# Substitutions in a minibinder against a Mycena cytochrome b5 domain protein

The target is a cytochrome b5 heme-binding domain-containing protein from Mycena.

Target sequence: MSFAERNKSSPLVLPPPQPNLNENLGSLDLPVYSHADLLAARDEDQYEHGPRILVGLKDYVFDVTPLMGFLIPGGQLSNYAGKDISFALTKASNRREDTTVKGYGTLSSNELKMLDEWTSVFLRRFTVVGRLEMDTMTTEY

Starting binder sequence: EEEEETEEEKEKDEEIFEKIEKYLNKLKGEEIDEEELEALKRILKRSKEKGNLRQALLLLIALFAPFFGDDILEEIFEIFFR

Co-folded model of the target and the binder:
Amino acid sequence: MSFAERNKSSPLVLPPPQPNLNENLGSLDLPVYSHADLLAARDEDQYEHGPRILVGLKDYVFDVTPLMGFLIPGGQLSNYAGKDISFALTKASNRREDTTVKGYGTLSSNELKMLDEWTSVFLRRFTVVGRLEMDTMTTEY
Amino acid sequence: EEEEETEEEKEKDEEIFEKIEKYLNKLKGEEIDEEELEALKRILKRSKEKGNLRQALLLLIALFAPFFGDDILEEIFEIFFR
């Protein structure tokens, strides 16, 4: 593909799928993010190295910077940046209020299956950079 | 009349679902591996059953836009803007 065609059609390039991208999660040194840490980390990354965009999904924090075109202000998924998106993504919603729901404790068993399918997709495309703390407001914990 | 529009929406959703599934199958291999493909198919099927297929397609497009050909993206956008 020519240089001009690549630049014209695809300024943001998703990495190819990597089944082993996150195979070492069990042997962890991954930091634990609070929901506030997740939001604050977006601001630091944007400032130092250009935008670095994180989301929480299920028990993980993903680096989703390859999706920057959709996640920066004005993008169709801009409400997702720096948020736990377990609820919104599972509901197929980009509404701001749906991105304020912490955790996945209110999801039905069928919705949890959809969350697991999305998480499986994310695990093959995006690096896990941390673990997301469980939201104590939506569970007994 | 409202029921007629509802059935029209279901037919369009089924058409969209079939086109996207066929396209995802073509991406199997280097662009989408088999485990990922099956997860995406299950996501789309559940979304169609819940009546929010179009919202799920927006998310799918956001995640995989570089791998969709311009032709399929135009068809999806025409369906959204009909």
């Amino acid at each position: 593909m020519s240089f001009a065609e690549r630049n014209k059609s695809s300024p943001l390039v998703l990495p190819p799928p990597q089944p082993n991208l996150n195979e070492n999660l069990g042997s962890l040194d991954l930091p634990v993010y609070s929901h506030a840490d997740l939001l604050a980390a977006r601001d630091e990354d944007q400032y130092e190295h250009g935008p670095r965009i994180l989301v929480g999904l299920k028990d993980y924090v993903f680096d989703v910077t390859p999706l920057m075109g959709f996640l920066i202000p004005g993008g169709q998924l801009s409400n997702y940046a720096g948020k736990d998106i377990s609820f919104a993504l599972t509901k197929a919603s980009n509404r701001r209020e749906d991105t304020t729901v912490k955790g996945y404790g209110t999801l039905s068993s069928n919705e949890l299956k959809m969350l697991d399918e999305w998480t499986s997709v994310f695990l093959r495309r995006f690096t896990v950079v941390g673990r997301l703390e469980m939201d104590t407001m939506t569970t007994e914990y | 009349e409202e029921e007629e529009e509802t059935e029209e929406e279901k037919e369009k959703d089924e058409e969209i679902f079939e086109k996207i599934e066929k396209y995802l199958n073509k991406l199997k291999g280097e662009e989408i591996d088999e485990e990922e493909l099956e997860a995406l198919k299950r996501i789309l099927k559940r979304s169609k059953e819940k009546g929010n297929l179009r919202q799920a397609l927006l998310l799918l497009i956001a995640l995989f836009a570089p791998f969709f050909g311009d032709d399929i993206l135009e068809e999806i956008f025409e369906i959204f803007f009909r």

All structures and binding changes here are computed, not measured.

## Glu30→Lys and Ile61→Leu

Binder Glu30 has no lasting target contact, and Ile61 grazes target Phe70. Would you expect these substitutions to destabilise the complex?

Prediction: No, stability likely stays the same, so the starting design remains the current lead. Lys30 and Leu61 are equally peripheral, which probably explains the tolerance.

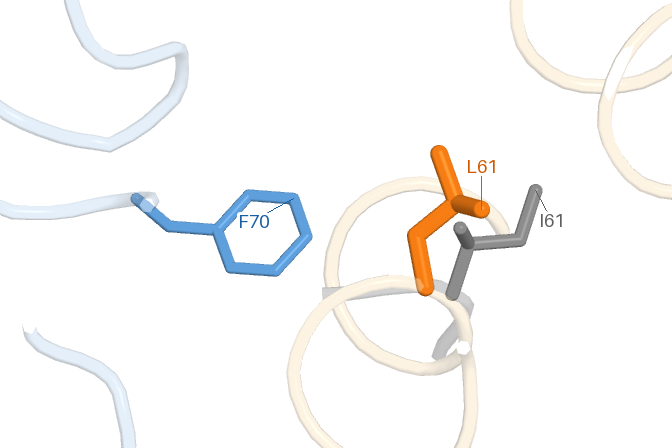
Ile61→Leu beside target Phe70, with the old side chain gray, the new one orange and target residues blue. In every panel, a dashed line is a polar contact in that particular model; the description keeps to bonds found in a majority of the models.

## Asp33→Trp, Ser47→Leu and Leu58→Gly

Binder Asp33 forms a salt bridge with target Arg124, while Ser47 and Leu58 brush target Met114 and Gln76, respectively. Is binding preserved in this variant?

Prediction: No, it's reduced. The variant cannot be placed reliably. Tryptophan forfeits a charge pair and glycine may loosen helix 3, but their effects cannot be separated.

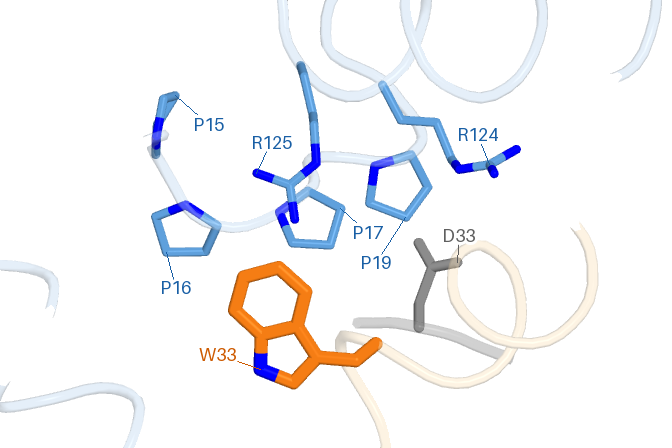
Asp33→Trp near target Pro17, Arg124 and Arg125.

## Leu59→Asn and Asp70→His

Binder Leu59 rests against target Leu77, Tyr80, Leu89, Ala92 and Trp118; Asp70 lies off the interface. What's the effect on binding?

Prediction: Positive. This variant becomes the current lead. Asn59 touches the patch only lightly, and His70 stays clear. Binder Pro66 gains target Pro66 and Leu67, and binder Phe67 gains target Phe126. Helix 3 may settle better, though neither substitution is tested alone.

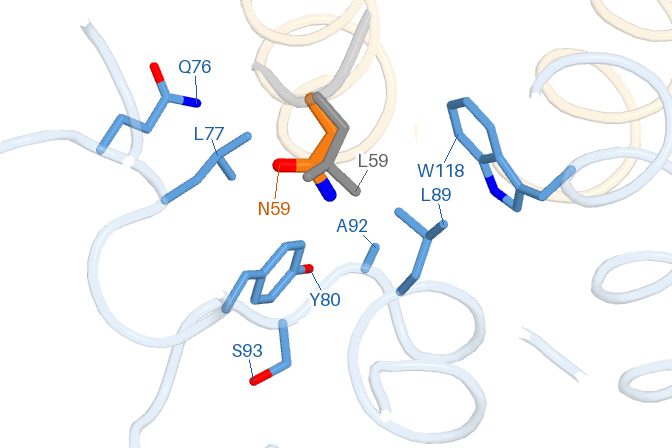
Leu59→Asn among target Leu77, Tyr80, Leu89, Ala92 and Trp118.

## Ile32→Leu and Ile43→Val

Binder Ile32 skims target Pro17 and Arg125, and Ile43, in helix 2, meets target Glu117 and Trp118. Would you expect these substitutions to destabilise the complex?

Prediction: No, stability is likely unchanged, and the lead stands. Leu32 remains marginal, while Val43 keeps both partners and adds target Met114. Similar hydrophobic side chains apparently serve equally well.

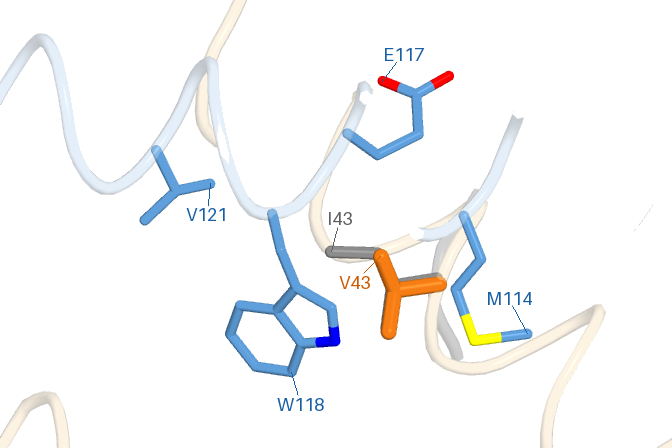
Ile43→Val beside target Met114, Glu117 and Trp118.

## Glu36→Leu, Leu40→Lys and Leu63→Ile

Binder Glu36 pairs with target Arg125, Leu40 touches target Val121, and Leu63 lies against target Trp118 and Phe122. Does binding survive these substitutions?

Prediction: No, it's greatly reduced. No dependable binding arrangement emerges. Losing a salt bridge, putting charge against valine and reshaping a hydrophobic contact could each contribute.

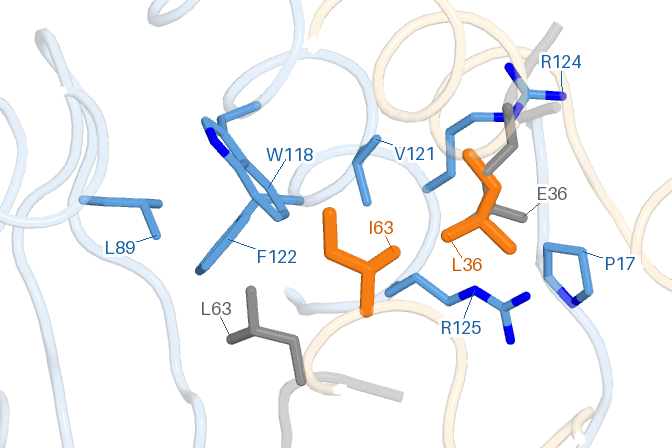
Leu63→Ile and Glu36→Leu, overlaid on the earlier pose, near target Trp118, Phe122 and Arg125.

## Leu63→Arg and Phe68→Lys

Binder Leu63, in helix 3, contacts target Trp118 and Phe122, while loop residue Phe68 grazes target Val13. How does binding respond?

Prediction: Negative, strongly so. The variant's position on the target is uncertain. Burying arginine's charge in a hydrophobic patch is a plausible cause, though Lys68 may share responsibility.

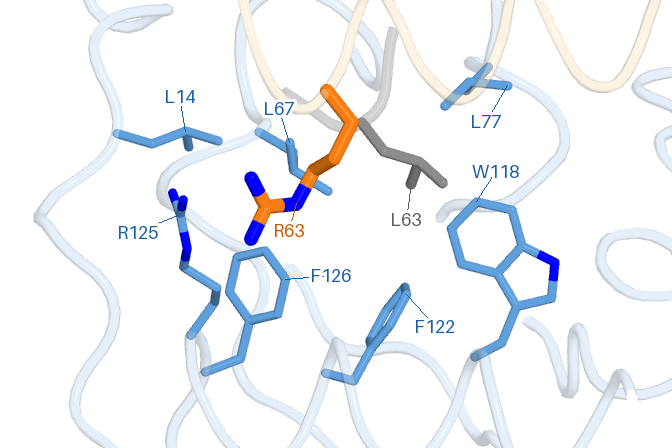
Leu63→Arg near target Leu77, Trp118 and Phe122.

## Glu36→Lys and Arg46→Ser

Binder Glu36 forms a salt bridge with target Arg125. Arg46 forms one with target Glu117 and touches target Lys113 and Met114. Would you expect this pair to destabilise the complex?

Prediction: Yes, the complex is likely severely destabilised. No clear docking arrangement remains. Both charge pairs are forfeited, and Lys36 probably repels the target's arginines.

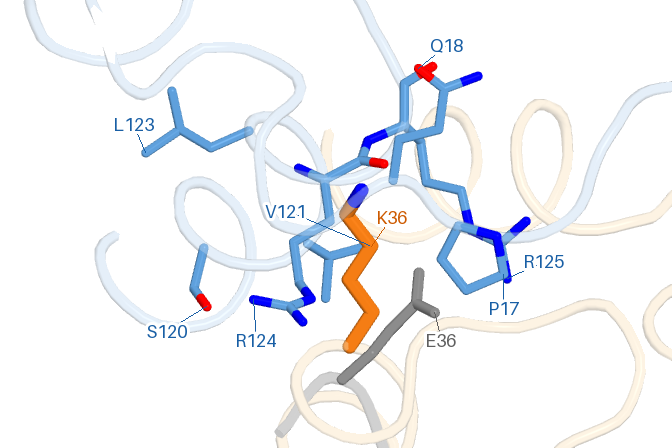
Glu36→Lys, overlaid on the earlier pose, near target Arg124 and Arg125.

## Asn59→Phe, Leu63→His and Phe68→His

Binder Asn59 lightly touches the target around Tyr80 and Ala92, Leu63 meets target Trp118 and Phe122, and Phe68 brushes target Val13. Is binding preserved?

Prediction: No, it's sharply reduced. The new contacts cannot be determined reliably. Phe59 may crowd the interface, and polar His63 may suit the aromatic patch less well than leucine.

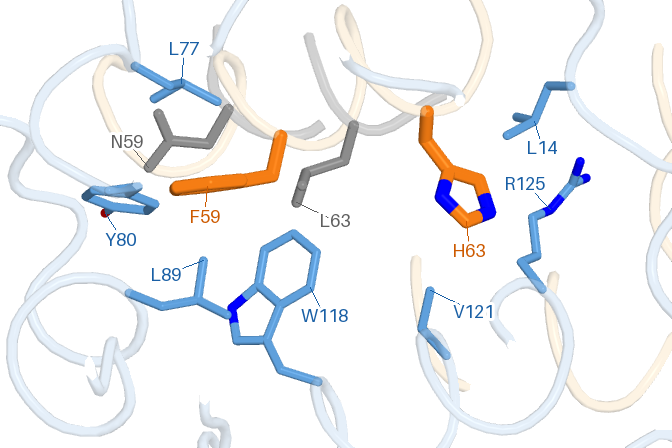
Asn59→Phe and Leu63→His near target Leu77, Tyr80 and Trp118.

## Ile43→Val and Ala62→Leu

Binder Ile43 contacts target Glu117 and Trp118, and Ala62 nestles against target Phe70 and Leu77. What's the effect on binding?

Prediction: Strongly negative. The variant has no trustworthy placement. Since Val43 was tolerated earlier, suspicion falls on Leu62, which may be too bulky for alanine's space.

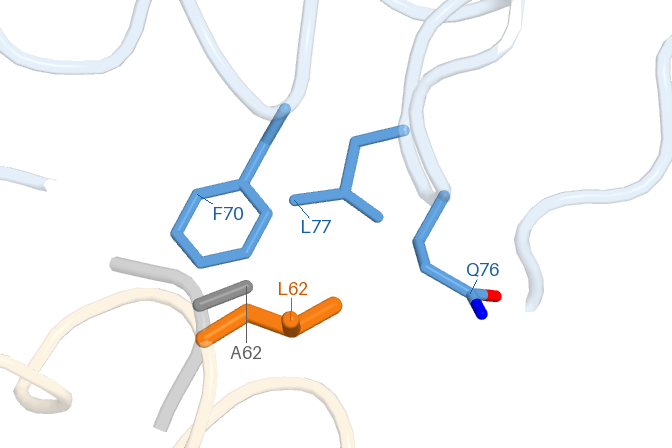
Ala62→Leu beside target Phe70, Gln76 and Leu77.

## Leu58→Thr and Phe81→Lys

Binder Leu58 hydrogen-bonds through its backbone to target Gln76, while Phe81, in helix 4, is off the interface. Would you expect these substitutions to destabilise the complex?

Prediction: No, the complex is likely stabilised, making this the current lead. Thr58 keeps the bond and fits more closely against Gln76, perhaps because a small polar side chain suits glutamine. Lys81 makes no lasting contact but could help indirectly.

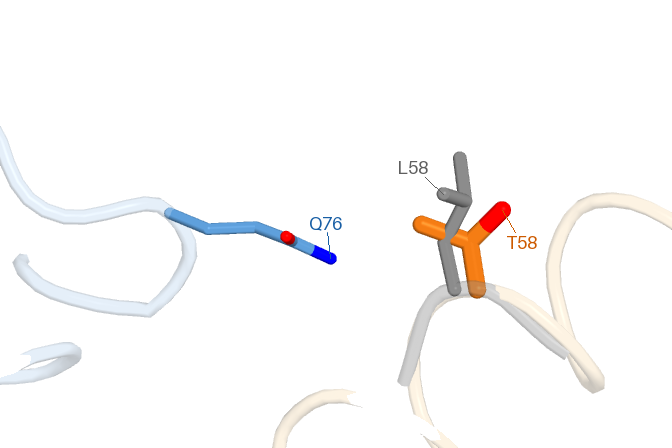
Leu58→Thr beside target Gln76.

## Tyr23→Gln and Glu35→Lys

Binder Tyr23, in helix 1, has no regular target partner, and Glu35 forms a salt bridge with target Arg124. Is binding preserved in this variant?

Prediction: No, it's greatly reduced. Lys35 still touches Arg124, but the bridge is gone, and binder Pro66 and Phe67 lose contacts. Charge reversal is a likely cause, although Gln23, still off the interface, might disturb the fold.

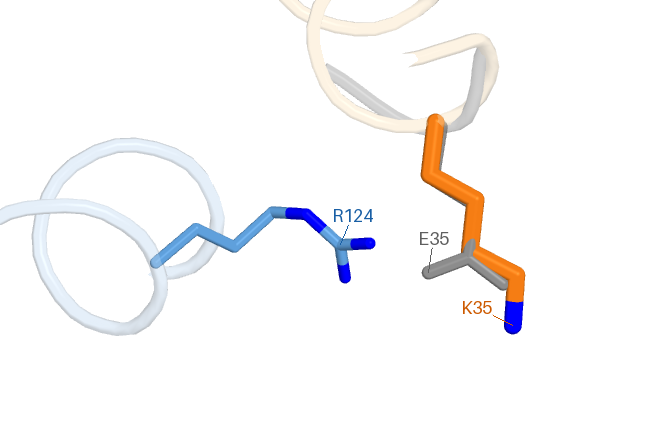
Glu35→Lys beside target Arg124.

## Arg46→Glu, Ser47→His and Lys50→Arg

Along binder helix 2, Arg46 touches target Lys113 and Met114, and Ser47 grazes that methionine. Lys50 pairs with target Glu111, close to the like charge of target Lys91. What happens to binding?

Prediction: Positive. This variant is now the current lead. His47 hydrogen-bonds to the backbone of target Thr90 and contacts target Lys91, Ala92 and Met114. Glu46 retains Met114, and Arg50 presses closer to Glu111, keeping the salt bridge and the nearby like charge. Histidine's reach plausibly helps, but credit belongs to the set.

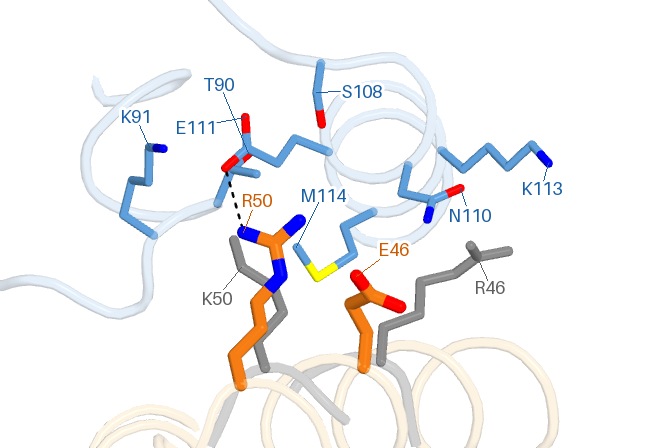
Lys50→Arg and Arg46→Glu near target Lys91, Glu111, Lys113 and Met114.

## Ala62→Leu and Pro66→Ala

Binder Ala62 sits against target Phe70 and Leu77. Binder Pro66 contacts target Leu14, Pro66 and Leu67, and shares a backbone hydrogen bond with that Leu14. Would you expect this pair to destabilise the complex?

Prediction: Yes, it is likely destabilised. The binder shifts: Leu62 meets target Gln76, Ala66 meets target Phe70, and binder His47 loses its hydrogen bond. Crowding at 62 again seems plausible, as does losing proline's fit.

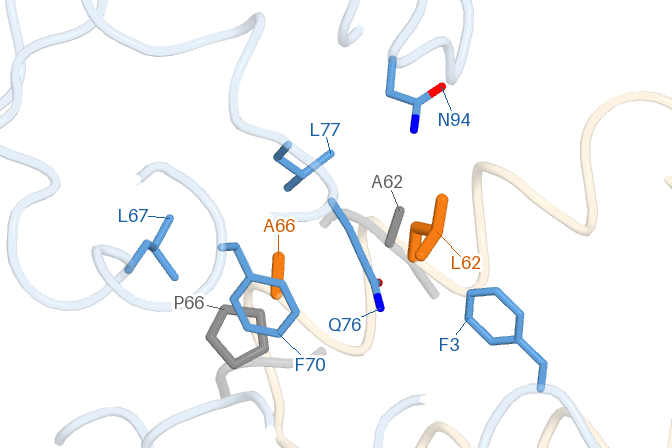
Pro66→Ala and Ala62→Leu near target Phe70, Gln76 and Leu77, with the old binder overlaid on the new pose.

## Gln55→Arg and Ala56→Lys

Binder Gln55 rests on target Ala92, which binder Ala56 just reaches. Is binding preserved with these substitutions?

Prediction: No, it's reduced. Arg55 loses contact, while Lys56 touches Ala92 and hydrogen-bonds to the backbone of target Lys91. Despite other gains along helix 3, binder His47 loses target Thr90 and Lys91. The long, positive side chains may displace better interactions.

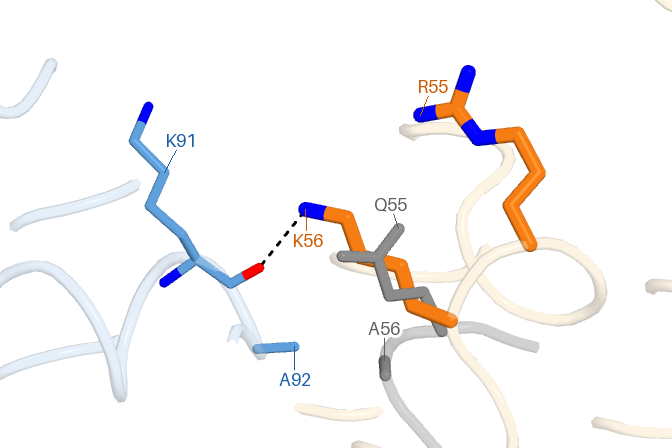
Ala56→Lys and Gln55→Arg near target Lys91 and Ala92, with the old binder overlaid on the new pose.

## Glu31→Ala and Phe64→Ile

Binder Glu31 hydrogen-bonds through its backbone to target Arg125, and Phe64 lies against target Val121 and Arg125. What's the effect on binding?

Prediction: Negative. Ala31 keeps the backbone bond, but Ile64 loses both partners, and contacts elsewhere slip. Isoleucine probably lacks the aromatic ring's reach, though it is not tested alone.

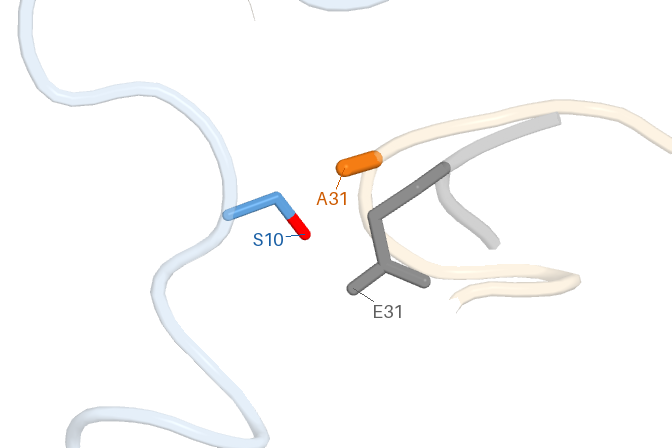
Glu31→Ala with target Ser10.

## Asn52→Ser and Phe67→His

Binder Asn52 hydrogen-bonds to the backbone of target Lys91, and Phe67 contacts target Leu14, Arg125 and Phe126. Would you expect these substitutions to destabilise the complex?

Prediction: Yes, it is likely destabilised. Ser52 loses the bond, and His67 only skims Leu14 and Arg125. Binder Asn59 gains a hydrogen bond to target Tyr80, but binder Pro66 loses its bond to target Leu14. Serine may be too short, and histidine too polar.

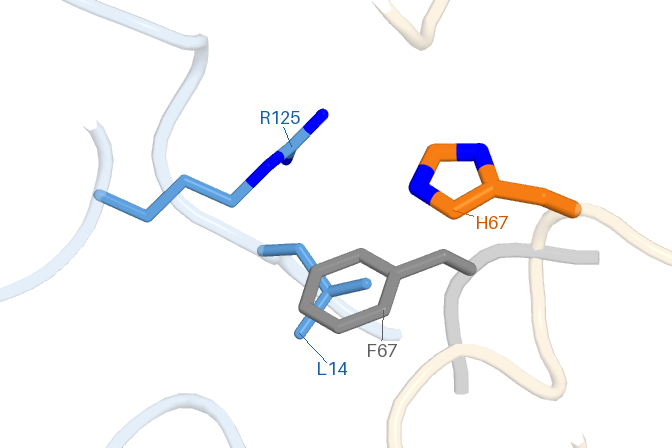
Phe67→His near target Leu14 and Arg125, with the old binder overlaid on the new pose.

## The resulting design

The best design carries Arg46→Glu, Ser47→His, Lys50→Arg, Leu58→Thr, Leu59→Asn, Asp70→His and Phe81→Lys. It is predicted to bind far better than the start, with a confidently modelled interface.

Final binder sequence: EEEEETEEEKEKDEEIFEKIEKYLNKLKGEEIDEEELEALKRILKEHKERGNLRQALTNLIALFAPFFGHDILEEIFEIFKR

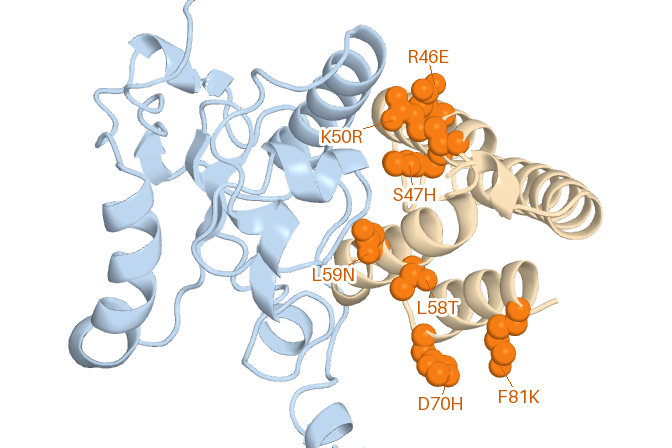
The final complex, with the target pale blue, the binder pale orange and side chains that differ from the start as orange spheres.

## What this target wants

Because substitutions came in groups, preferences at individual positions are inferences.

The predictions favor acidic binder residues at 33, 35 and 36, facing target Arg124 and Arg125, and positive ones at 42 and 50, facing target Glu117 and Glu111. Position 46 need not be positive.

They also favor hydrophobic contacts: binder Leu40, Leu63 and isoleucine or valine at 43 around target Trp118; Phe64 against target Val121 and Arg125; and Pro66 and Phe67 beside target Leu14. A small Ala62 suits target Phe70 and Leu77.

Polar side chains fit elsewhere. Binder His47, Asn52 and Asn59 hydrogen-bond to the backbone of target Thr90, Lys91 and Ala92, respectively, and Thr58 meets target Gln76.

The predictions argue against lysine at binder positions 35, 36 or 40, bulk at 62, long positive side chains at 55 and 56, and replacing Leu63, Phe64 or Phe67 with the residues tried here.